# Mutations in a minibinder against SsgA

The target was the sporulation and cell division protein SsgA.

Target sequence: MTLPFPRAAPGPALRFAVLGADHDPAALAPTLRLRVAVSETTGTRVHALALRTQIRIEPARRRYSAAEQRRLVELFGEPERWGRTLNPVQLATVSTVTPGFTAEHTLTLDVPLTADTDLAATRYFRGLAGPDDPDDPDDPDDRATHRPGAATSDGEAPLLLLFSGTVFYEGDTGVQVGLVPWSSEATFHLPVAVWRAMMAAHHGGTVWIRLPERTAGDLAAWRAARALPSWDQTVAALLAAAEGHGGGRAP

Starting binder sequence: SRRYRMEFRENGRGFEPFPFESEEEEERFLRLLERIAEENNWNYKYEETDDSVTFVLYNDDRKIELTFT

Predicted structure:
């Protein structure tokens, strides 16, 4: 083909698949680890791949039980509006560089969560039922309301990975540079159990609360004055006092 | 706040920039490119401006420019 409008130089035929997920218990922040296979299907040697991956939750890609719908109102509003409000939840955008390979390379994407992303994602995952959660007594067996063709999505969150970047490969005239094909993506159903194990490892069934220094100081003084042995007991005592006194009539 | 980005150009055509996570990752990638050039008998050179460094990878037939900022 010798048309006057030349095509972009052909690059390697890259394919991406998520093989599995766990978390990094040694990371300072909650961090998912996604194992990704990168395949090249034409036999072209890849010398290097500078890979950028955008990772998001795609809530519209699964169905939700009535119980899950009620819990997700805080995040997405009423279910009758979900045709327009089930927006993606961004988890992270991460970059990595691979060594050279032919045919296939498996890499691990470390996906640290920021505090804001952690909070939004936590609301979503708290709304989902896990495989061991008890049935909702107010939700008749909603397995009968499953839509035909729905993925196996109970106990899982639908992730979308969008790939971009620069590939260095062996072409006809030696080393060539090209782009990761636009529209390169992979889907993955992240088990709720993986998310929960990550959060348990980093939060231990607890949450972080950020307080202004003055507020934290006042709370510490209140605790010390009462010789309370833990923050849990301190907050419990404050909540009990507020219930009994109609909420902080003091100056 | 300095961006650590790489722009690829060939024959005056550029592509969407690649953002590195850190200066260290950018430097490691640059060293990888030097190794690739040397192992494949390509010439390379650096061209500097006030704001950027361009790694030029070339032989008799082709010239590839990667600009790092």
């Amino acid at each position: 083909m010798t048309l006057p409008f030349p095509r972009a130089a052909p690059g390697p035929a890259l394919r991406f698949a998520v093989l599995g997920a766990d978390h990094d218990p040694a990371a300072l922040a909650p961090t998912l680890r996604l194992r990704v296979a990168v395949s090249e299907t034409t036999g072209t040697r890849v010398h290097a791949l500078a890979l950028r991956t955008q990772i998001r939750i795609e809530p519209a890609r699964r169905r939700y039980s009535a119980a899950e719908q009620r819990r997700l109102v805080e995040l997405f509003g009423e279910p009758e509006r979900w045709g327009r409000t089930l927006n993606p939840v961004q988890l992270a955008t991460v970059s990595t560089v691979t060594p050279g390979f032919t045919a296939e390379h498996t890499l691990t994407l470390d996906v640290p969560l920021t505090a804001d992303t952690d909070l939004a994602a936590t609301r979503y995952f708290r709304g989902l039922a896990g495989p061991d959660d008890p049935d909702d007594p107010d939700d008749p067996d909603d397995r009968a309301t499953h839509r035909p063709g729905a993925a196996t999505s109970d106990g899982e969150a639908p992730l979308l990975l969008l790939f971009s970047g620069t590939v260095f490969y062996e072409g006809d005239t030696g080393v060539q540079v090209g782009l990761v094909p636009w529209s390169s993506e992979a889907t993955f159903h992240l088990p709720v159990a993986v998310w929960r194990a990550m959060m348990a490892a980093h939060h231990g069934g607890t949450v972080w609360i950020r307080l202004p220094e003055r507020t934290a100081g006042d709370l510490a003084a209140w605790r010390a004055a009462r010789a309370l042995p833990s923050w849990d007991q301190t907050v419990a005592a404050l909540l009990a006092a507020a219930e009994g006194h109609g909420g902080g009539r003091a100056p | 706040s300095r961006r650590y980005r790489m722009e690829f150009r060939e024959n005056g055509r550029g592509f969407e920039p690649f953002p590195f996570e850190s200066e260290e990752e950018e430097e490691r990638f640059l060293r990888l490119l030097e190794r690739i050039a040397e192992e494949n008998n390509w010439n390379y050179k650096y061209e500097e401006t006030d704001d950027s460094v361009t790694f030029v990878l070339y032989n008799d037939d082709r010239k590839i420019e990667l600009t790092f900022t």

All structures and binding outcomes here are computed predictions, with no measurements behind them.

## The first helix and the loop before it

E25Y, in the binder's first helix, was predicted to disfavor binding. E25 had only grazed target S95, T96 and V97, and with tyrosine the complex could not be modelled reliably. The ring may have been too bulky to lie against this strand.

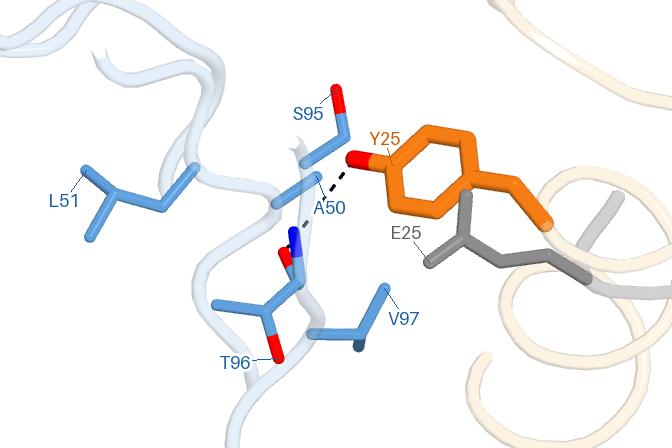
E25Y near target S95, T96 and V97, with the old side chain gray, the new one orange and target residues blue. These views use one predicted model apiece and draw its polar contacts as dashes; the text follows the consensus of the predictions, so the two can differ.

With L32G, further along the helix, predicted binding went down. Leucine had rested against target A48, whereas the glycine candidate had no dependable placement. Glycine removes the side chain and tends to destabilize helices, and either effect could have contributed.

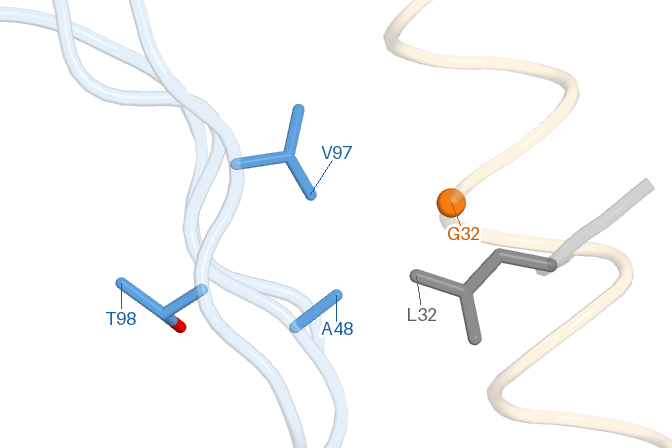
L32G with target A48, V97 and T98.

Between F18R and the starting design, the predicted advantage lay with the start. In a binder loop, F18 had covered target A50, L51, R52, S95 and G165. Arginine gave no trustworthy binding mode, perhaps because it replaced a broad nonpolar surface and brought a positive charge near target R52.

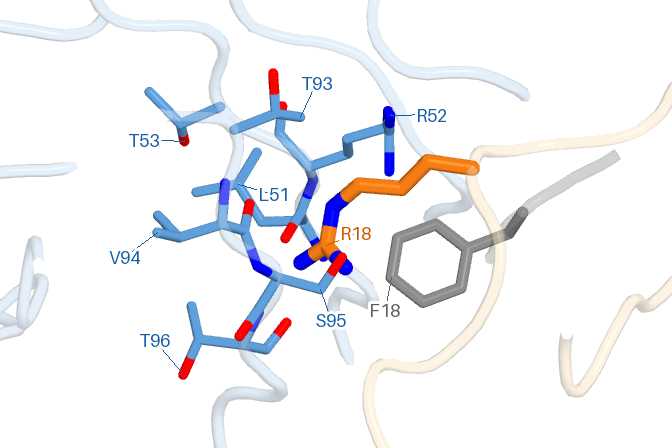
F18R laid onto the earlier design's pose, near target L51, R52 and S95.

The computed verdict on F18L was impairment. Leucine kept the position hydrophobic, yet the binder's placement was again uncertain. Together, these substitutions suggested that the small target residues A50 and G165 left room best filled by a flat aromatic ring.

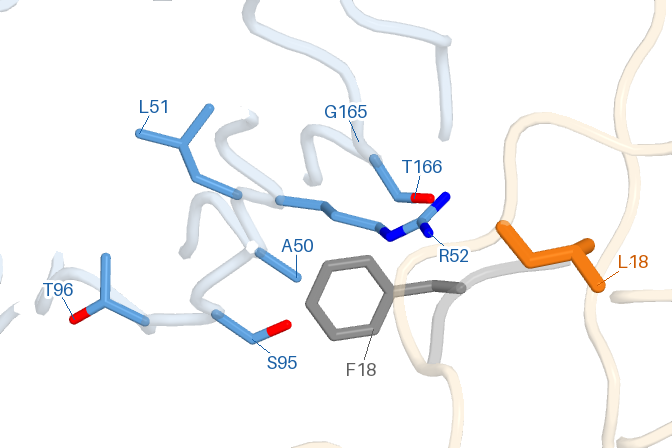
F18L with target A50, L51, R52, S95 and G165.

Swapping in E25L produced a stronger predicted binder. Leucine settled against target S95, T96 and V97, which glutamate had hardly reached. Binder E21 gained a hydrogen bond to target S95 and binder L32 met target V97, although binder W42 left target V175. A medium-sized nonpolar side chain apparently suited this strand better than a charge or a large ring. This candidate became the best design so far.

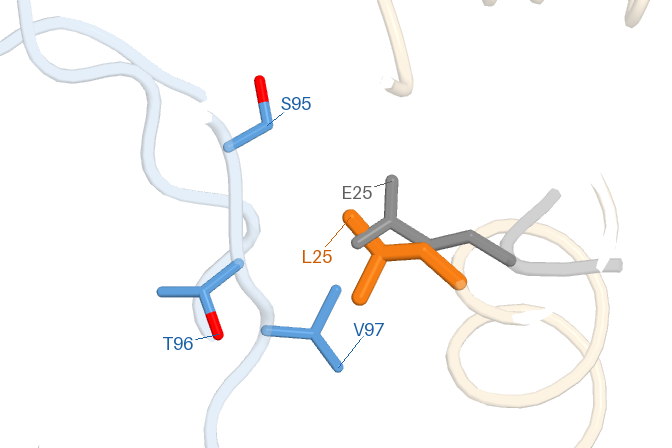
E25L against target S95, T96 and V97.

## The binder's fourth strand

Given L66M, the binder was expected to bind about as well as the best design so far. Methionine lay against target F168 just as leucine had, suggesting that either nonpolar chain could serve. The hydrogen bond from binder E21 to target S95 disappeared, and L66 was retained.

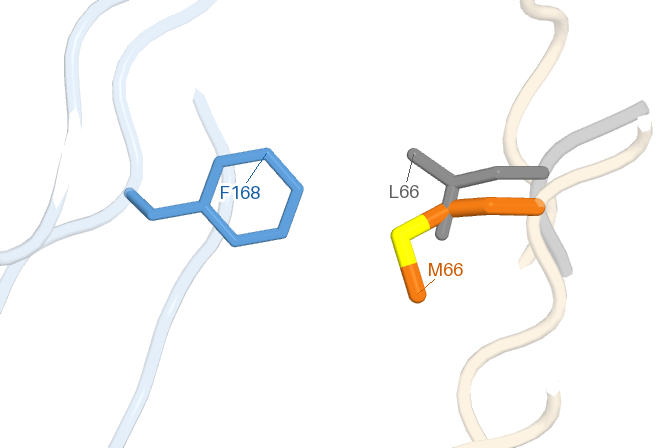
L66M beside target F168.

R62E disfavored binding in the prediction. Arginine had hydrogen-bonded to the backbone of target V175, while glutamate bonded to target T173 instead. Binder W42 returned to target V175, and binder L32 lost target V97. A carboxylate cannot donate a hydrogen bond to a backbone carbonyl, and the new bond seemed an inadequate replacement.

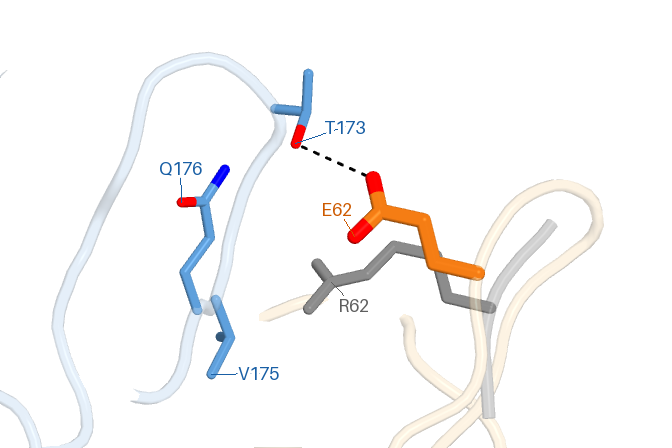
R62E with target T173, V175 and Q176.

Modelled binding also fell with R62H. Histidine only brushed target T173 and lacked the bond to the V175 backbone, although binder W42 again reached V175. Both results pointed to a need for a long hydrogen-bond donor, and R62 stayed.

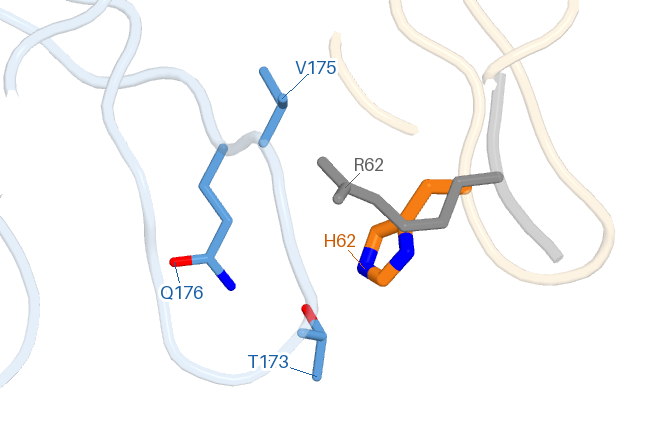
R62H with target T173, V175 and Q176.

## The helix face and the first strand

Against L32W, the best design so far held the predicted advantage. In that design, L32 sat against target V97 and P99. The tryptophan candidate could not be positioned with confidence, plausibly because its double ring crowded the space between helix and target.

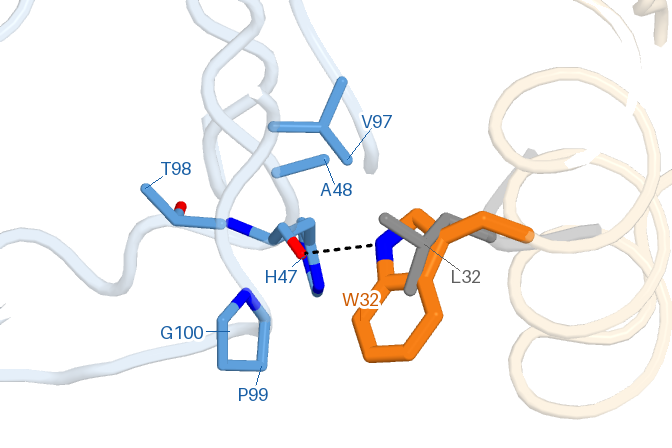
L32W near target A48, V97 and P99.

For L25K, the predicted verdict was impairment. Leucine's contact with target S95, T96 and V97 shrank to a glancing touch on S95. Binder E21 lost its bond to S95 and binder L32 left V97, while binder W42 regained target V175. This largely reversed the effects of E25L, suggesting that the site disfavored charge of either sign.

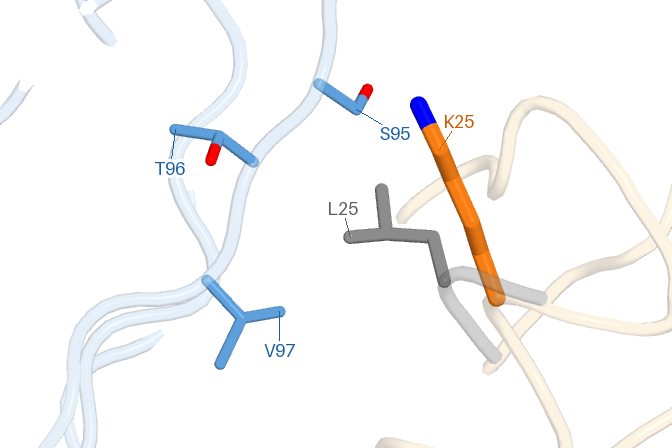
L25K with target S95, T96 and V97.

Introducing M6K into the binder's first strand gave a weaker predicted binder. Methionine had leaned on target T166, and with lysine no reliable complex emerged. The side chains are similar in length, so the cost of burying a charge was a plausible cause.

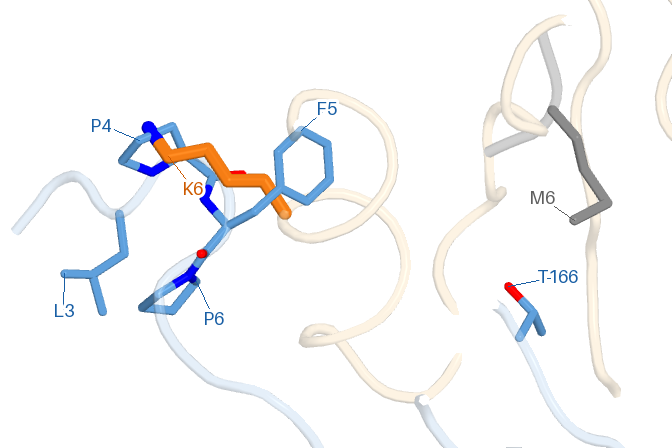
M6K laid onto the earlier design's pose, with target T166 and L3 to P6.

With L32H, the binder was expected to bind worse. Leucine's nonpolar contact with target V97 and P99 gave way to an uncertain binding mode. A polar ring probably matched these hydrophobic neighbors poorly.

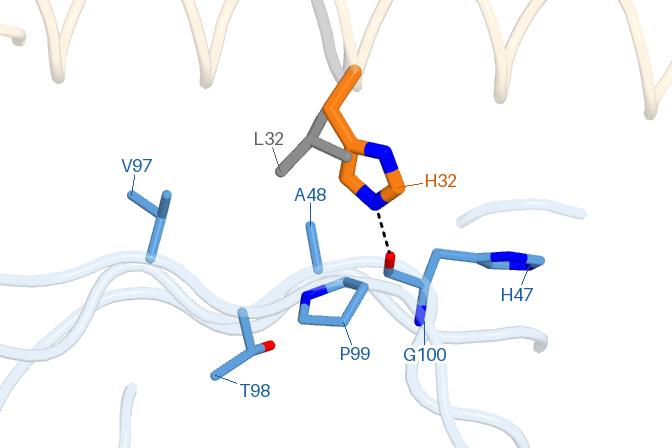
L32H near target A48, V97 and P99.

M6N was computed to disfavor binding. Asparagine lost methionine's contact with target T166 and found no lasting substitute. The binder's loop contacts changed too: F20 reached target A50, but F18 left target S95, and P19 lost both target R52 and its backbone hydrogen bond to S95. With the lysine result, this suggested that a long nonpolar side chain here helped seat the loop, and M6 was kept.

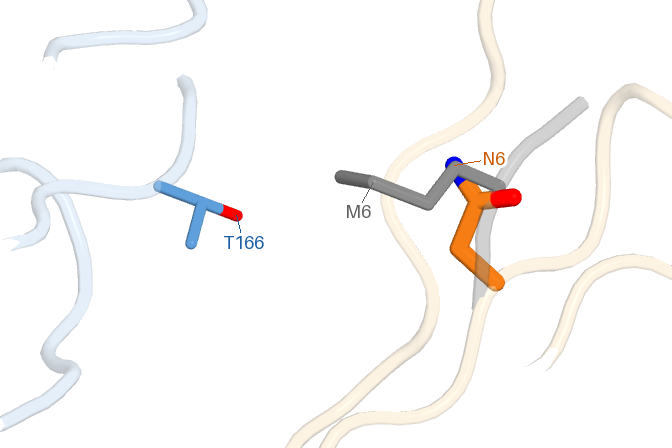
M6N beside target T166.

Predicted binding rose with L32I. Isoleucine kept the contact with target V97 but gave up P99. Binder F15 gained target V177 and G178, while binder F8 lost target T166 and binder E21 lost its bond to target S95. The local contacts alone did not explain the gain, but a differently shaped aliphatic side chain may have let the binder settle more favorably. The candidate, carrying E25L and L32I, became the best design so far.

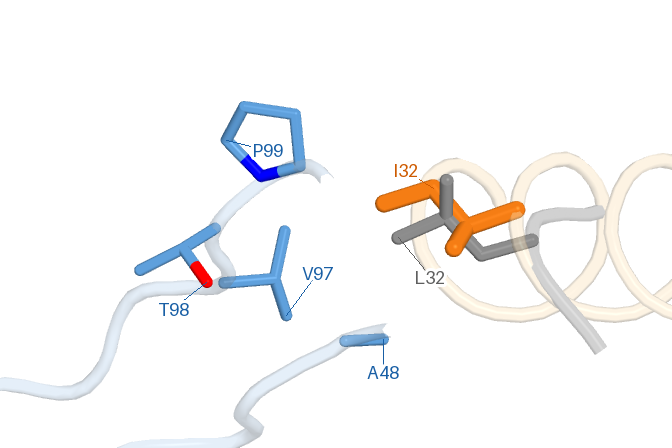
L32I with target A48, V97 and P99.

Between L25I and the best design so far, the latter had a large predicted advantage. Isoleucine retained target S95 but lost T96 and V97, and binder F18 withdrew from target L51 and S95. Isoleucine branches closer to the backbone than leucine, which probably kept it from spanning the strand. Hydrophobicity alone thus appeared insufficient, and L25 stayed.

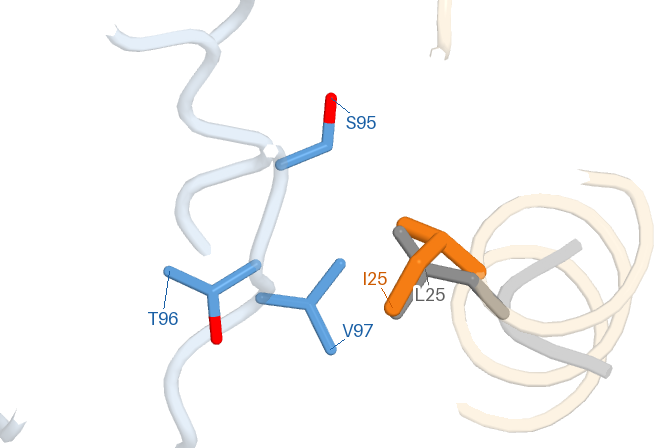
L25I with target S95, T96 and V97.

## The binder's loops

The computed verdict on E21D was a large improvement. Glutamate had only skimmed target T93, V94 and S95, whereas aspartate formed a salt bridge with target R52. Binder F20 also gained contact with target V97. Since the charge was unchanged, the shorter side chain presumably placed it better for R52. This candidate became the best design so far.

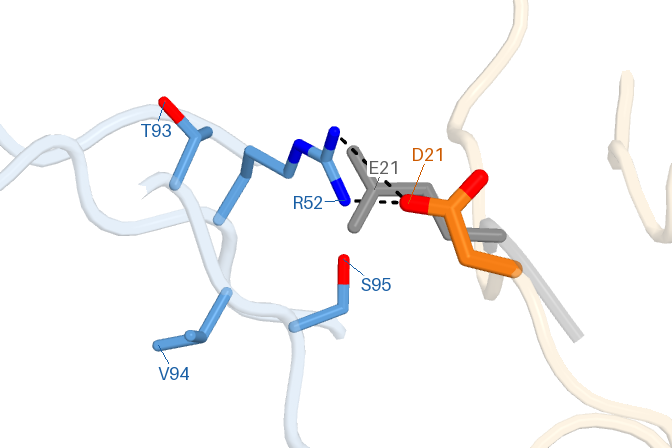
E21D with target R52, T93, V94 and S95.

Swapping in E10D left a much weaker predicted binder. Neither acid made steady contact with the target from this loop, so direct interactions did not account for the result. Binder F15 lost target V177 and G178 and binder F20 lost target V97, while binder F8 regained target T166. The shorter residue may have altered the loop leading to F15, and E10 was retained.

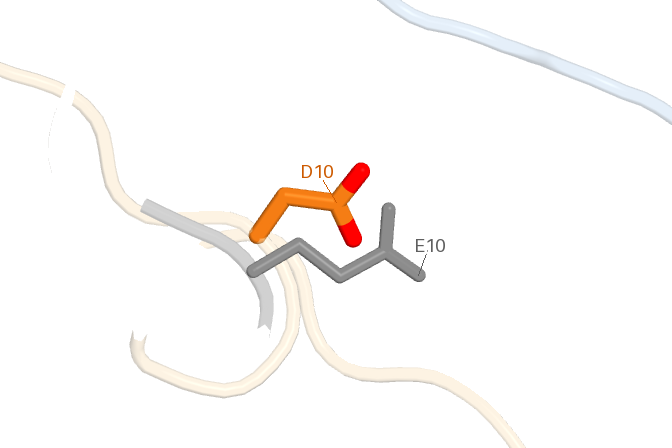
E10D, with no target residue close enough to be drawn.

## The resulting complex

The best design overall carried E21D, E25L and L32I. It was predicted to bind far better than the starting design, and its interface was modelled with confidence.

Final binder sequence: SRRYRMEFRENGRGFEPFPFDSEELEERFLRILERIAEENNWNYKYEETDDSVTFVLYNDDRKIELTFT

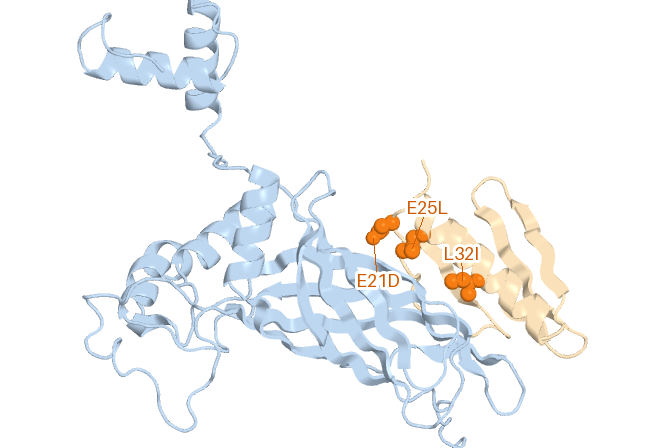
The whole final complex, with the target pale blue, the binder pale orange and the side chains that differ from the start as orange spheres.

## What the predictions favored against SsgA

The predictions favored nonpolar cover across the target's strands, with shape chosen for each site. Binder position 18 needed phenylalanine's ring over target A50, L51 and G165, position 25 leucine along target S95 to V97, and position 32 an aliphatic side chain, preferably isoleucine, on target V97. Methionine suited position 6 against target T166, and either leucine or methionine suited position 66 against target F168. Binder F8, F15, F29, L33 and I36 extended this cover but were not varied.

The favored polar contacts were a short acid at binder position 21, paired with target R52, and arginine at position 62, reaching the target V175 backbone. The backbone of binder P19 also hydrogen-bonded to target R52 and S95.

The predictions argued against polar or charged residues at binder position 6, arginine or leucine at 18, charges, tyrosine or isoleucine at 25, glycine or aromatic rings at 32, and glutamate or histidine at 62. They also favored keeping binder E10, where even a conservative mutation without steady target contact carried a large predicted cost.